Designing a minibinder for a Chryseobacterium DUF6630 protein

The binder covered a patch of this DUF6630 domain-containing protein formed by two helices and neighboring strands and loops, where hydrophobic side chains lay beside positively charged ones.

Target: MEKYLRILKSFISDPRDYQEIERDFANLYNFPDEYIEHSGRLITKSDDFLWIGMVDLLLKYGYAFEVDWKEDCEVAEELLSKLFVKHNIQYTSDININQDMELDEYFSLVNKELIRHGYYRVYAMEIASDSYVVALGNIGYFQDIVDLDARVNLY

Starting binder: SSLDEFDAEQIEDIEERAEKIEAMIEESGDEEEKEELKKLLKSLKAMVEYYENRIAERAEARRRGRGGSYRRRYRR

Here is the predicted structure of the unmutated complex.
């Protein structure tokens, strides 16, 4: 359980939200059958349901978003702006989106701009899906993320 | 590739920040501040290694004729 809480800490900037998510994750950890049955993701006990459940908590509390890999970059831009607001980050994008731009290119461009704008970066969380799960993580926790689980990828 | 260019630019920024943090550690007279700065510096160095490894992995995949790690995740 400690691994997941350390990863969660890197993506959650409000301590009150962290306390709620920590409690919800403890419930998931202790009573996984209720999550598996009601997740809506067609998961089983043989899947890594703790990982997926951790990601679902980030989604539920607005610390991540999920987009289809084919989604328009303009939609991703709008969703990412909500993440910036969630973290109280003032950021105005200078990226010119074009019709041929892939989502992973878009997120990498955002990280290039974020070089000049504090400690947050865009990460992907792998859940074996056709979608991107995207979150903002504080680089002060970087070793806790990448050393603990390879399913978190920095853009 | 353009992804390698993005990673290389991230490395450059992180190395600049690391140099500033190293200077702050050298000038600090507060052991608690030094320890916090050393932890941040360790994280920044780990991020540089992360991007360097990813660039190297992509270069190795191109020599074999594949963009392996990049396409493995998103081909599904």
């Amino acid at each position: 359980m400690e691994k997941y809480l350390r990863i969660l800490k890197s993506f959650i900037s409000d301590p009150r939200d962290y306390q709620e998510i920590e409690r919800d994750f403890a419930n998931l950890y202790n009573f996984p059958d209720e999550y598996i049955e009601h997740s809506g993701r067609l998961i089983t006990k043989s899947d890594d349901f703790l990982w997926i459940g951790m990601v679902d908590l980030l989604l539920k509390y607005g610390y991540a978003f999920e987009v289809d890999w084919k989604e328009d970059c303009e939609v991703a831009e709008e969703l990412l702006s909500k993440l910036f607001v969630k973290h109280n980050i003032q950021y105005t994008s200078d990226i010119n989106i074009n019709q041929d731009m892939e989502l992973d290119e878009y997120f990498s461009l955002v990280n290039k701009e974020l070089i000049r704008h504090g400690y947050y970066r865009v990460y992907a969380m792998e859940i074996a899906s056709d979608s991107y799960v995207v979150a903002l993580g504080n680089i002060g926790y970087f070793q806790d993320i990448v050393d603990l689980d390879a399913r978190v990828n920095l853009y | 590739s353009s992804l390698d260019e993005f990673d290389a630019e991230q490395i450059e920024d992180i190395e600049e920040r690391a140099e500033k943090i190293e200077a702050m550690i050298e000038e600090s007279g507060d052991e608690e501040e030094k320890e916090e700065l050393k932890k941040l510096l360790k994280s920044l160095k780990a991020m540089v290694e992360y991007y360097e490894n990813r660039i190297a992995e992509r270069a190795e995949a191109r020599r074999r004729g594949r963009g392996g790690s990049y396409r493995r995740r998103y081909r599904r």

The binder's first helix lay against the target's Lys112, Ile115 and Arg121, and its second against Ile139, Phe142 and Leu154. All structures and binding effects here were computed, and none was tested experimentally. Each design was made from, and compared with, the best so far, called the working design. Edits always refer to binder residues.

Design 1. Glu9Gln with Met47Leu was predicted to weaken binding. Glu9 had formed a salt bridge with the target's Lys112, and Met47 had rested against its Ile139 and Phe142. The edited binder had no reliable placement. Losing the charge or branching the flexible methionine could each have been responsible.

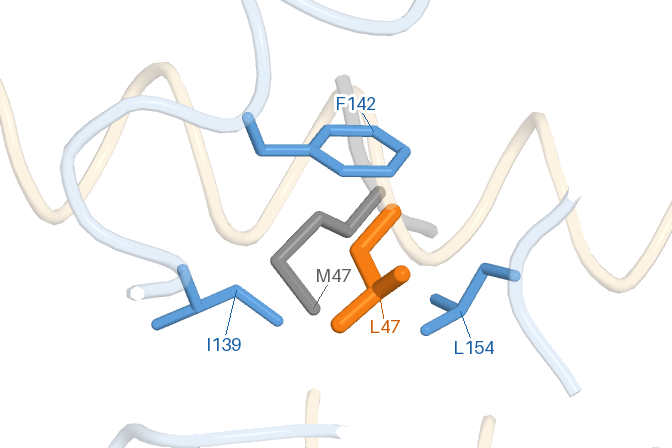
Met47Leu, with the old side chain in gray, the new in orange, and target residues Ile139, Phe142 and Leu154 in blue. The close-ups each come from a single predicted structure, whose polar contacts are dashed; a bond that most other predictions lack is treated as absent in the text.

Design 2. Ser43Met with Ala46Met scarcely changed predicted binding. Like the serine, Met43 only grazed the target around Ile139, while Met46 kept alanine's partners, Phe142 and Gln143. The binder shifted, and its Gln10 gained contacts with the target's Ser108 and Lys112, but the longer side chains found no new partners. Neither edit was kept.

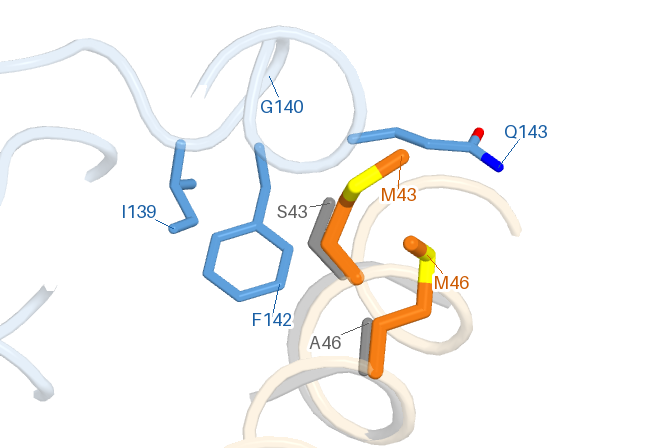
Ser43Met and Ala46Met by target Ile139, Gly140, Phe142 and Gln143, with the old binder overlaid on the new pose.

Design 3. Ser43Tyr probably lowered affinity, according to the model. Serine had sat lightly against the target helix around Gly140, and with tyrosine the binder's position became uncertain. Since flexible methionine had been tolerated, a rigid ring may have been too awkward to fit.

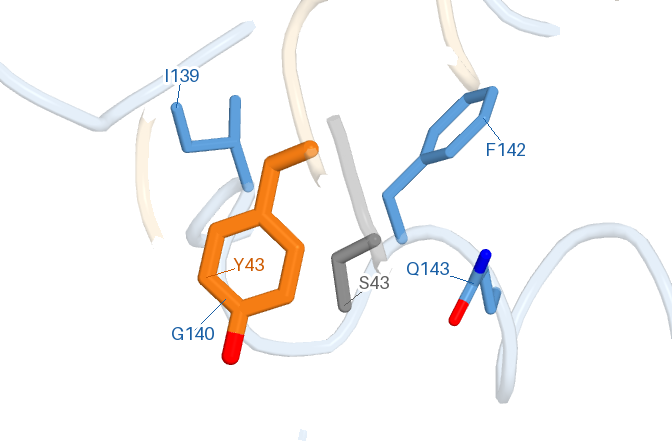
Ser43Tyr beside target Ile139, Gly140, Phe142 and Gln143.

Design 4. Asp13Asn with Ala46Met sent predicted binding downward. Asp13 had touched the target's Ile115 and paired with Arg121, and Ala46 had faced Phe142 and Gln143. No dependable complex emerged. Met46 had been tolerated in design 2, so the lost charge was the likelier cause in this setting, though it was not isolated.

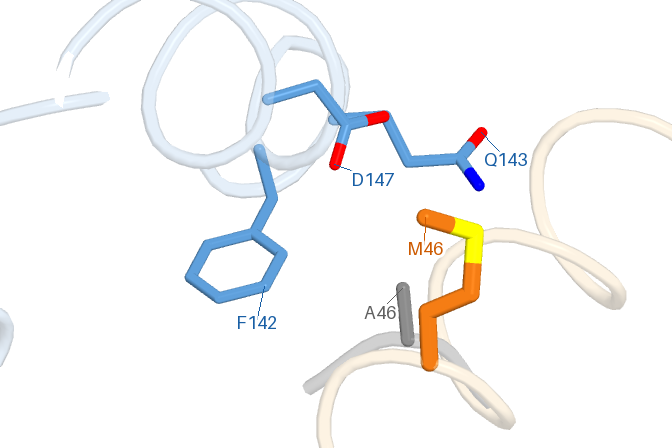
Ala46Met, overlaid on the earlier pose, near target Phe142, Gln143 and Asp147.

Design 5. With Phe6Tyr and Arg54His, modeled binding held steady. Tyr6 retained phenylalanine's contacts with the target's Ser108 and Leu109 but not Lys112. His54 merely brushed target Leu154, whose backbone had been hydrogen-bonded to the longer arginine. Neither lost contact seemed essential, and the starting binder remained the working design.

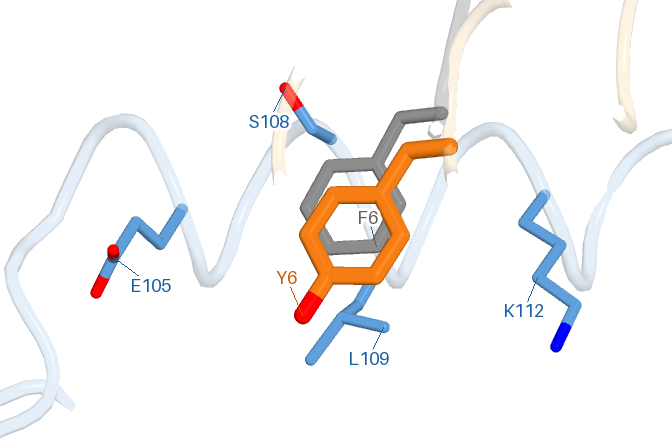
Phe6Tyr near target Glu105, Ser108, Leu109 and Lys112.

Design 6. Lys42Glu with Ala46Ile was a predicted step back from the working design. Both original residues had leaned on the target's Gln143, and Ala46 also on Phe142. The model could not settle on a placement. The charge reversal might have been to blame, or isoleucine's branching close to the backbone.

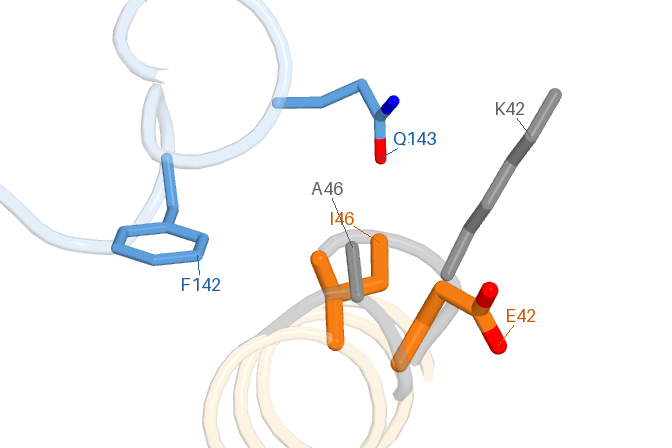
Ala46Ile and Lys42Glu opposite target Phe142 and Gln143.

Design 7. The model suggested that Asp13Met with Met47Arg reduced affinity. The pair removed the salt bridge to target Arg121 and put a charge where methionine had met the hydrophobic Ile139 and Phe142. Either could explain why no convincing binding arrangement was found.

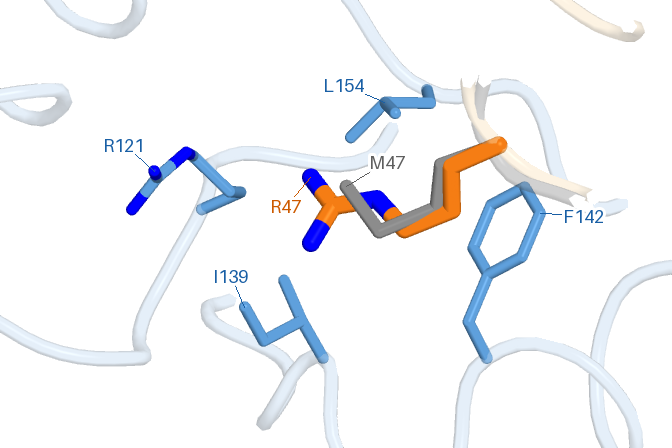
Met47Arg, overlaid on the earlier pose, among target Arg121, Ile139, Phe142 and Leu154.

Design 8. Ser1Arg moved predicted binding in neither direction. At the binder's N-terminus, neither serine nor arginine made lasting contact with the target. The edit was set aside.

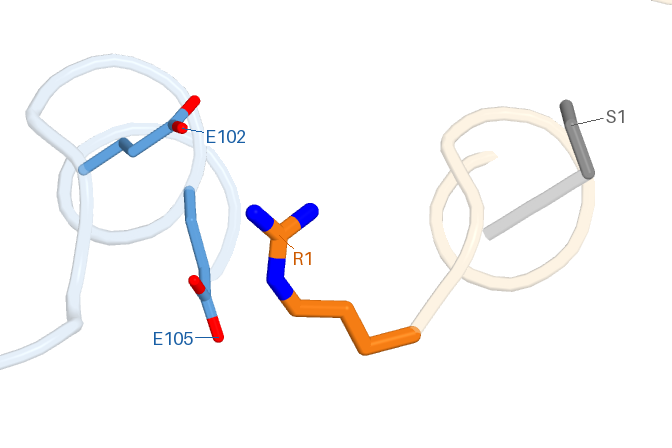
Ser1Arg near target Glu102 and Glu105, with the old binder overlaid on the new pose.

Design 9. With Gln10Leu, predicted binding improved greatly. Glutamine had touched the target's Asn111 and Ile115 and hydrogen-bonded to the Asn111 backbone. Leucine instead lay against Lys112, whose long hydrocarbon stem can suit a nonpolar neighbor. The binder shifted: Glu9 lost its packing against Lys112, but Arg17 reached target Arg116 and His117, and Met47 reached Arg121. The benefit probably came from this reseating as well as from leucine itself. This became the working design.

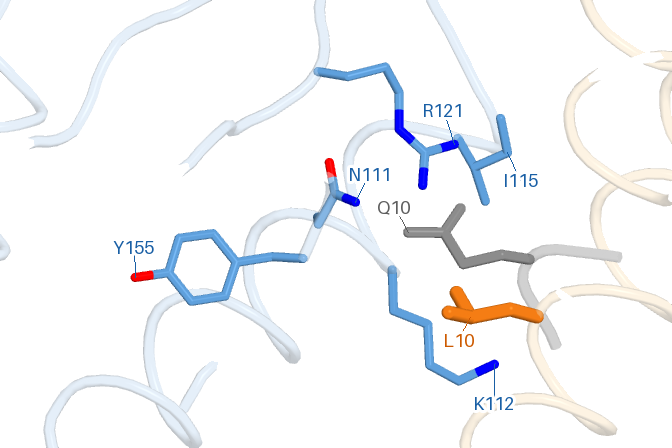
Gln10Leu among target Asn111, Lys112, Ile115, Arg121 and Tyr155.

Design 10. Ile14Thr fell behind the working design in predicted binding. In the first helix, isoleucine had nestled against the target's Ile115, which the smaller, polar threonine hardly reached. Other contacts rearranged, with Arg17 losing target Arg116 and His117. The hydrophobic pairing apparently helped seat this helix.

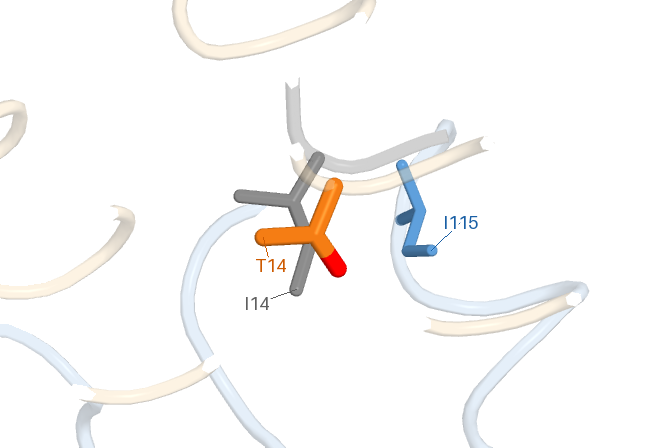
Ile14Thr facing target Ile115.

Design 11. Arg73Asn probably left affinity unchanged, by the model's estimate. Neither side chain at this position in the binder's C-terminal tail engaged the target consistently, and arginine stayed.

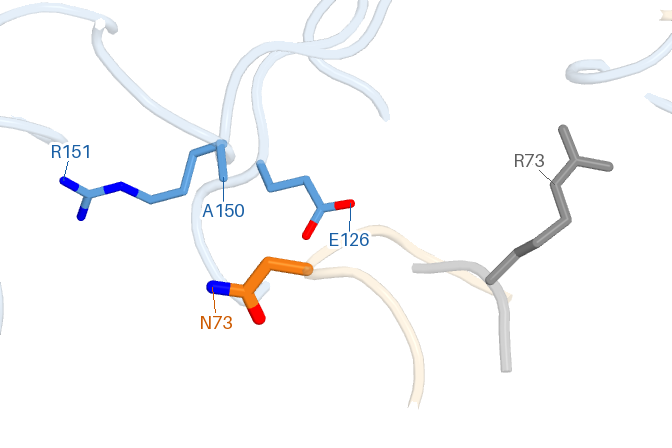
Arg73Asn near target Glu126, Ala150 and Arg151, with the old binder overlaid on the new pose.

Design 12. For Arg75Ile, the predicted trend was flat. This tail arginine had only skimmed the target's Asp130, and isoleucine found no regular partner. Little seemed to depend on that contact, and the edit was not retained.

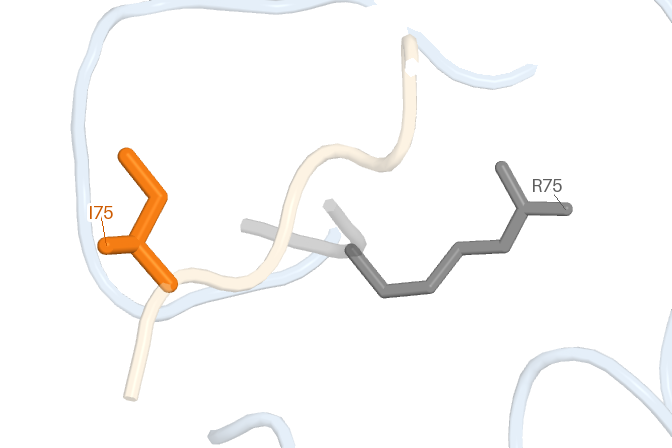
Arg75Ile, with the old binder overlaid on the new pose and no target residue close enough to draw.

Design 13. Asp13Leu with Leu40Val strengthened modeled binding. In the working design, Asp13 had formed salt bridges with the target's Lys112 and Arg116. Leucine lay against both and against Ile115, while the binder shifted and its Glu9 paired with Lys112. Val40, in the second helix, kept leucine's partners, target Tyr119 and Ile139. Nonpolar packing at position 13 plausibly paid off in the pose that followed Gln10Leu, although the two new edits were not separated. Both were carried forward.

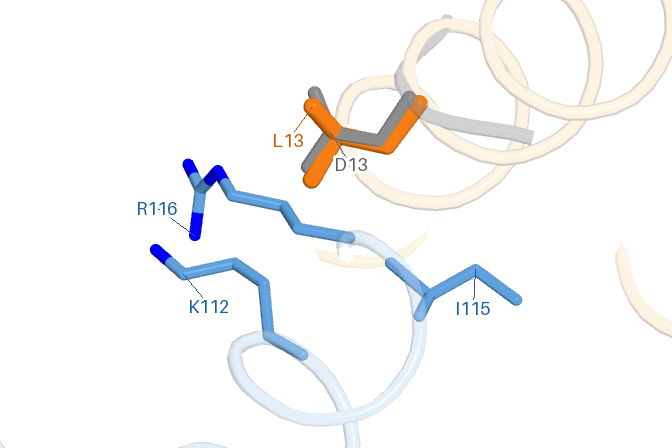
Asp13Leu against target Lys112, Ile115 and Arg116.

Design 14. Arg17Gln with Ser43Asn was a predicted advance on the working design. Arg17 had touched the target's Arg116 and His117 and hydrogen-bonded to the backbone of Ile115 and Gly118. Glutamine kept the Gly118 bond, rested on Tyr119 and hydrogen-bonded to Arg121, so a neutral polar group may have suited these positive surroundings. Asn43 gave up serine's bond to the target's Ile139 backbone but packed against Ile139 and Gly140.

As the binder shifted, Glu9 gained a salt bridge to target Arg116 and Tyr50 a hydrogen bond to Asn153, while some contacts lapsed, including Leu13 with Ile115. Neither edit could be credited alone, and both entered the working design.

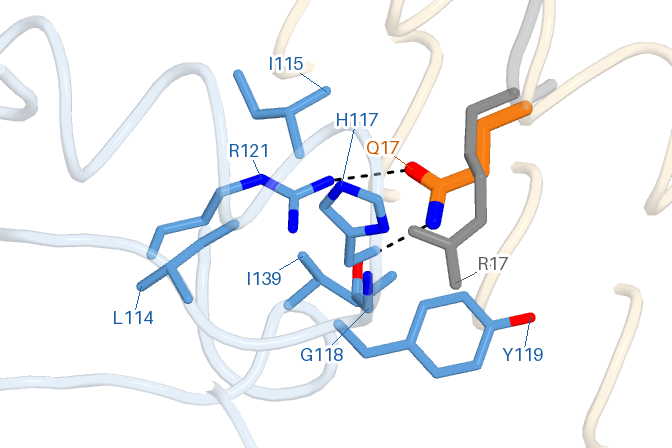
Arg17Gln near target Ile115, His117, Gly118, Tyr119 and Arg121.

Design 15. In the model, Glu12Ala with Val40Ile made little difference to affinity. Position 12 stayed clear of the target. Ile40 met target Ile139 more fully than valine had, but Met47 lost touch with Leu154, perhaps offsetting the gain. The working design stood.

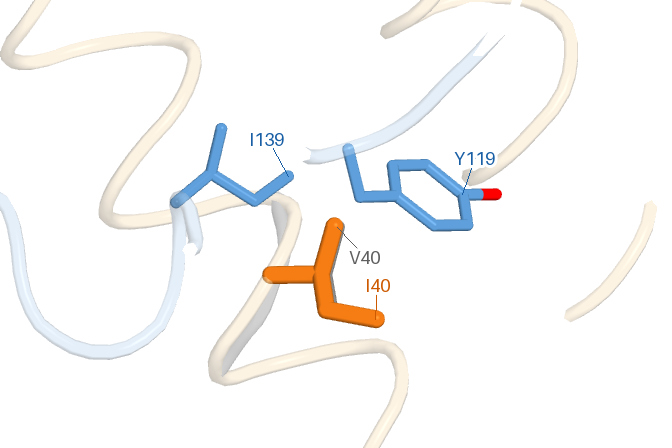
Val40Ile beside target Tyr119 and Ile139.

Design 16. Ser1Arg, tried on the updated working design, pushed predicted binding down. Serine had made no sustained contact, whereas arginine now approached the target's Lys112, and Met47 lost its contact with Leu154. Repulsion between like charges may have mattered in this pose, although the edit had been harmless in the starting binder.

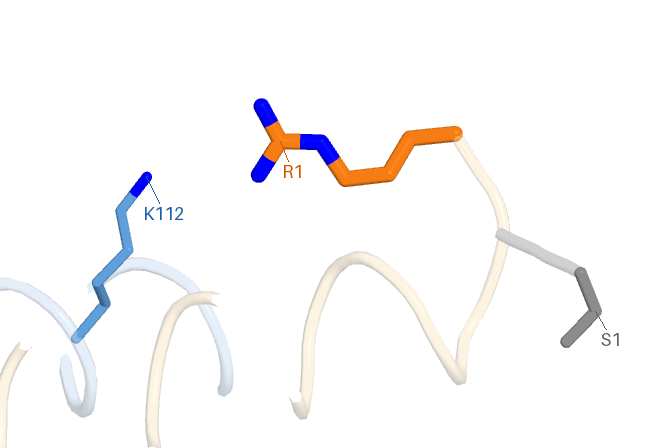
Ser1Arg near target Lys112, with the old binder overlaid on the new pose.

Design 17. With Ser1Arg and Tyr70Trp, computed binding deteriorated. Neither position held on to the target before or after, though Tyr50 lost its hydrogen bond to target Asn153. The edited residues' contacts did not explain the decline, and Ser1Arg alone had already been unfavorable.

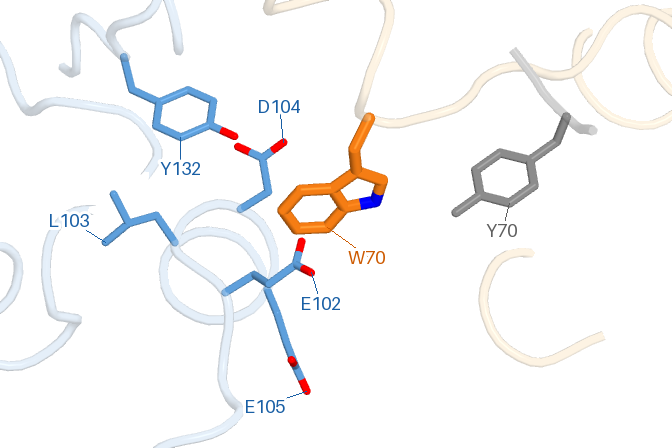
Tyr70Trp near target Glu102, Leu103, Asp104, Glu105 and Tyr132, with the old binder overlaid on the new pose.

Design 18. Met47Ala with Tyr70Trp fell far below the working design in predicted binding. Methionine had spanned the target's Arg121, Ile139, Phe142 and Leu154, while alanine reached only Phe142. Trp70 just grazed target Asp104. Despite some new contacts elsewhere, the binder lost those of Glu9 with Arg116, Leu10 with Ile115 and Asn43 with Ile139. Emptying the space that Met47 filled was the likeliest cause, though tryptophan's share was not isolated.

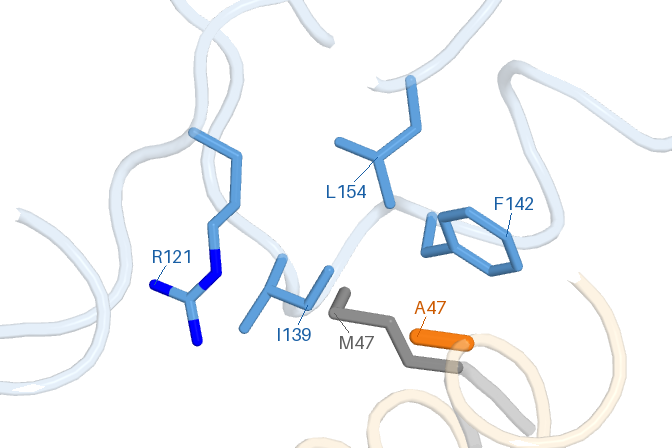
Met47Ala opposite target Arg121, Ile139, Phe142 and Leu154.

The best overall was design 14, carrying Gln10Leu, Asp13Leu, Arg17Gln, Leu40Val and Ser43Asn. Its interface was modeled with confidence, and it was predicted to bind far better than the starting binder.

Final binder: SSLDEFDAELIELIEEQAEKIEAMIEESGDEEEKEELKKVLKNLKAMVEYYENRIAERAEARRRGRGGSYRRRYRR

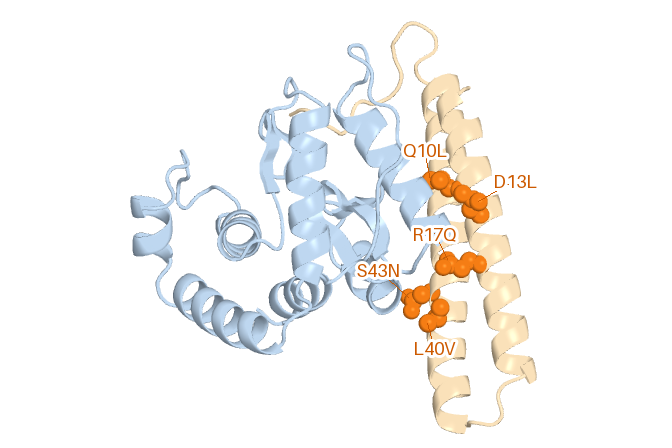
The final complex, with the target in pale blue, the binder in pale orange, and side chains that differ from the start as orange spheres.

For the binder's first helix, the predictions favored hydrophobic side chains at positions 10, 13 and 14, covering the target's Ile115 and the stems of Lys112 and Arg116. Leu10 had the clearest support. Alongside them, acidic Glu9 paired with those positive charges, neutral Gln17 hydrogen-bonded to target Gly118 and Arg121, and an aromatic ring at position 6 covered Ser108 and Leu109.

For the second helix, they favored long, flexible Met47 against the target's Ile139, Phe142 and Leu154, with a modest side chain such as asparagine at 43 and alanine sufficing at 46. The binder's Tyr50 and Tyr51 added packing and hydrogen bonds around target Leu154, but were never varied. The tail made contacts in the final model, yet editing it brought no predicted gain.

The predictions argued against a small polar residue at 14, a bulky ring at 43 and, in the final pose, arginine at 1. They also discouraged replacing Met47, although every such edit came paired with another.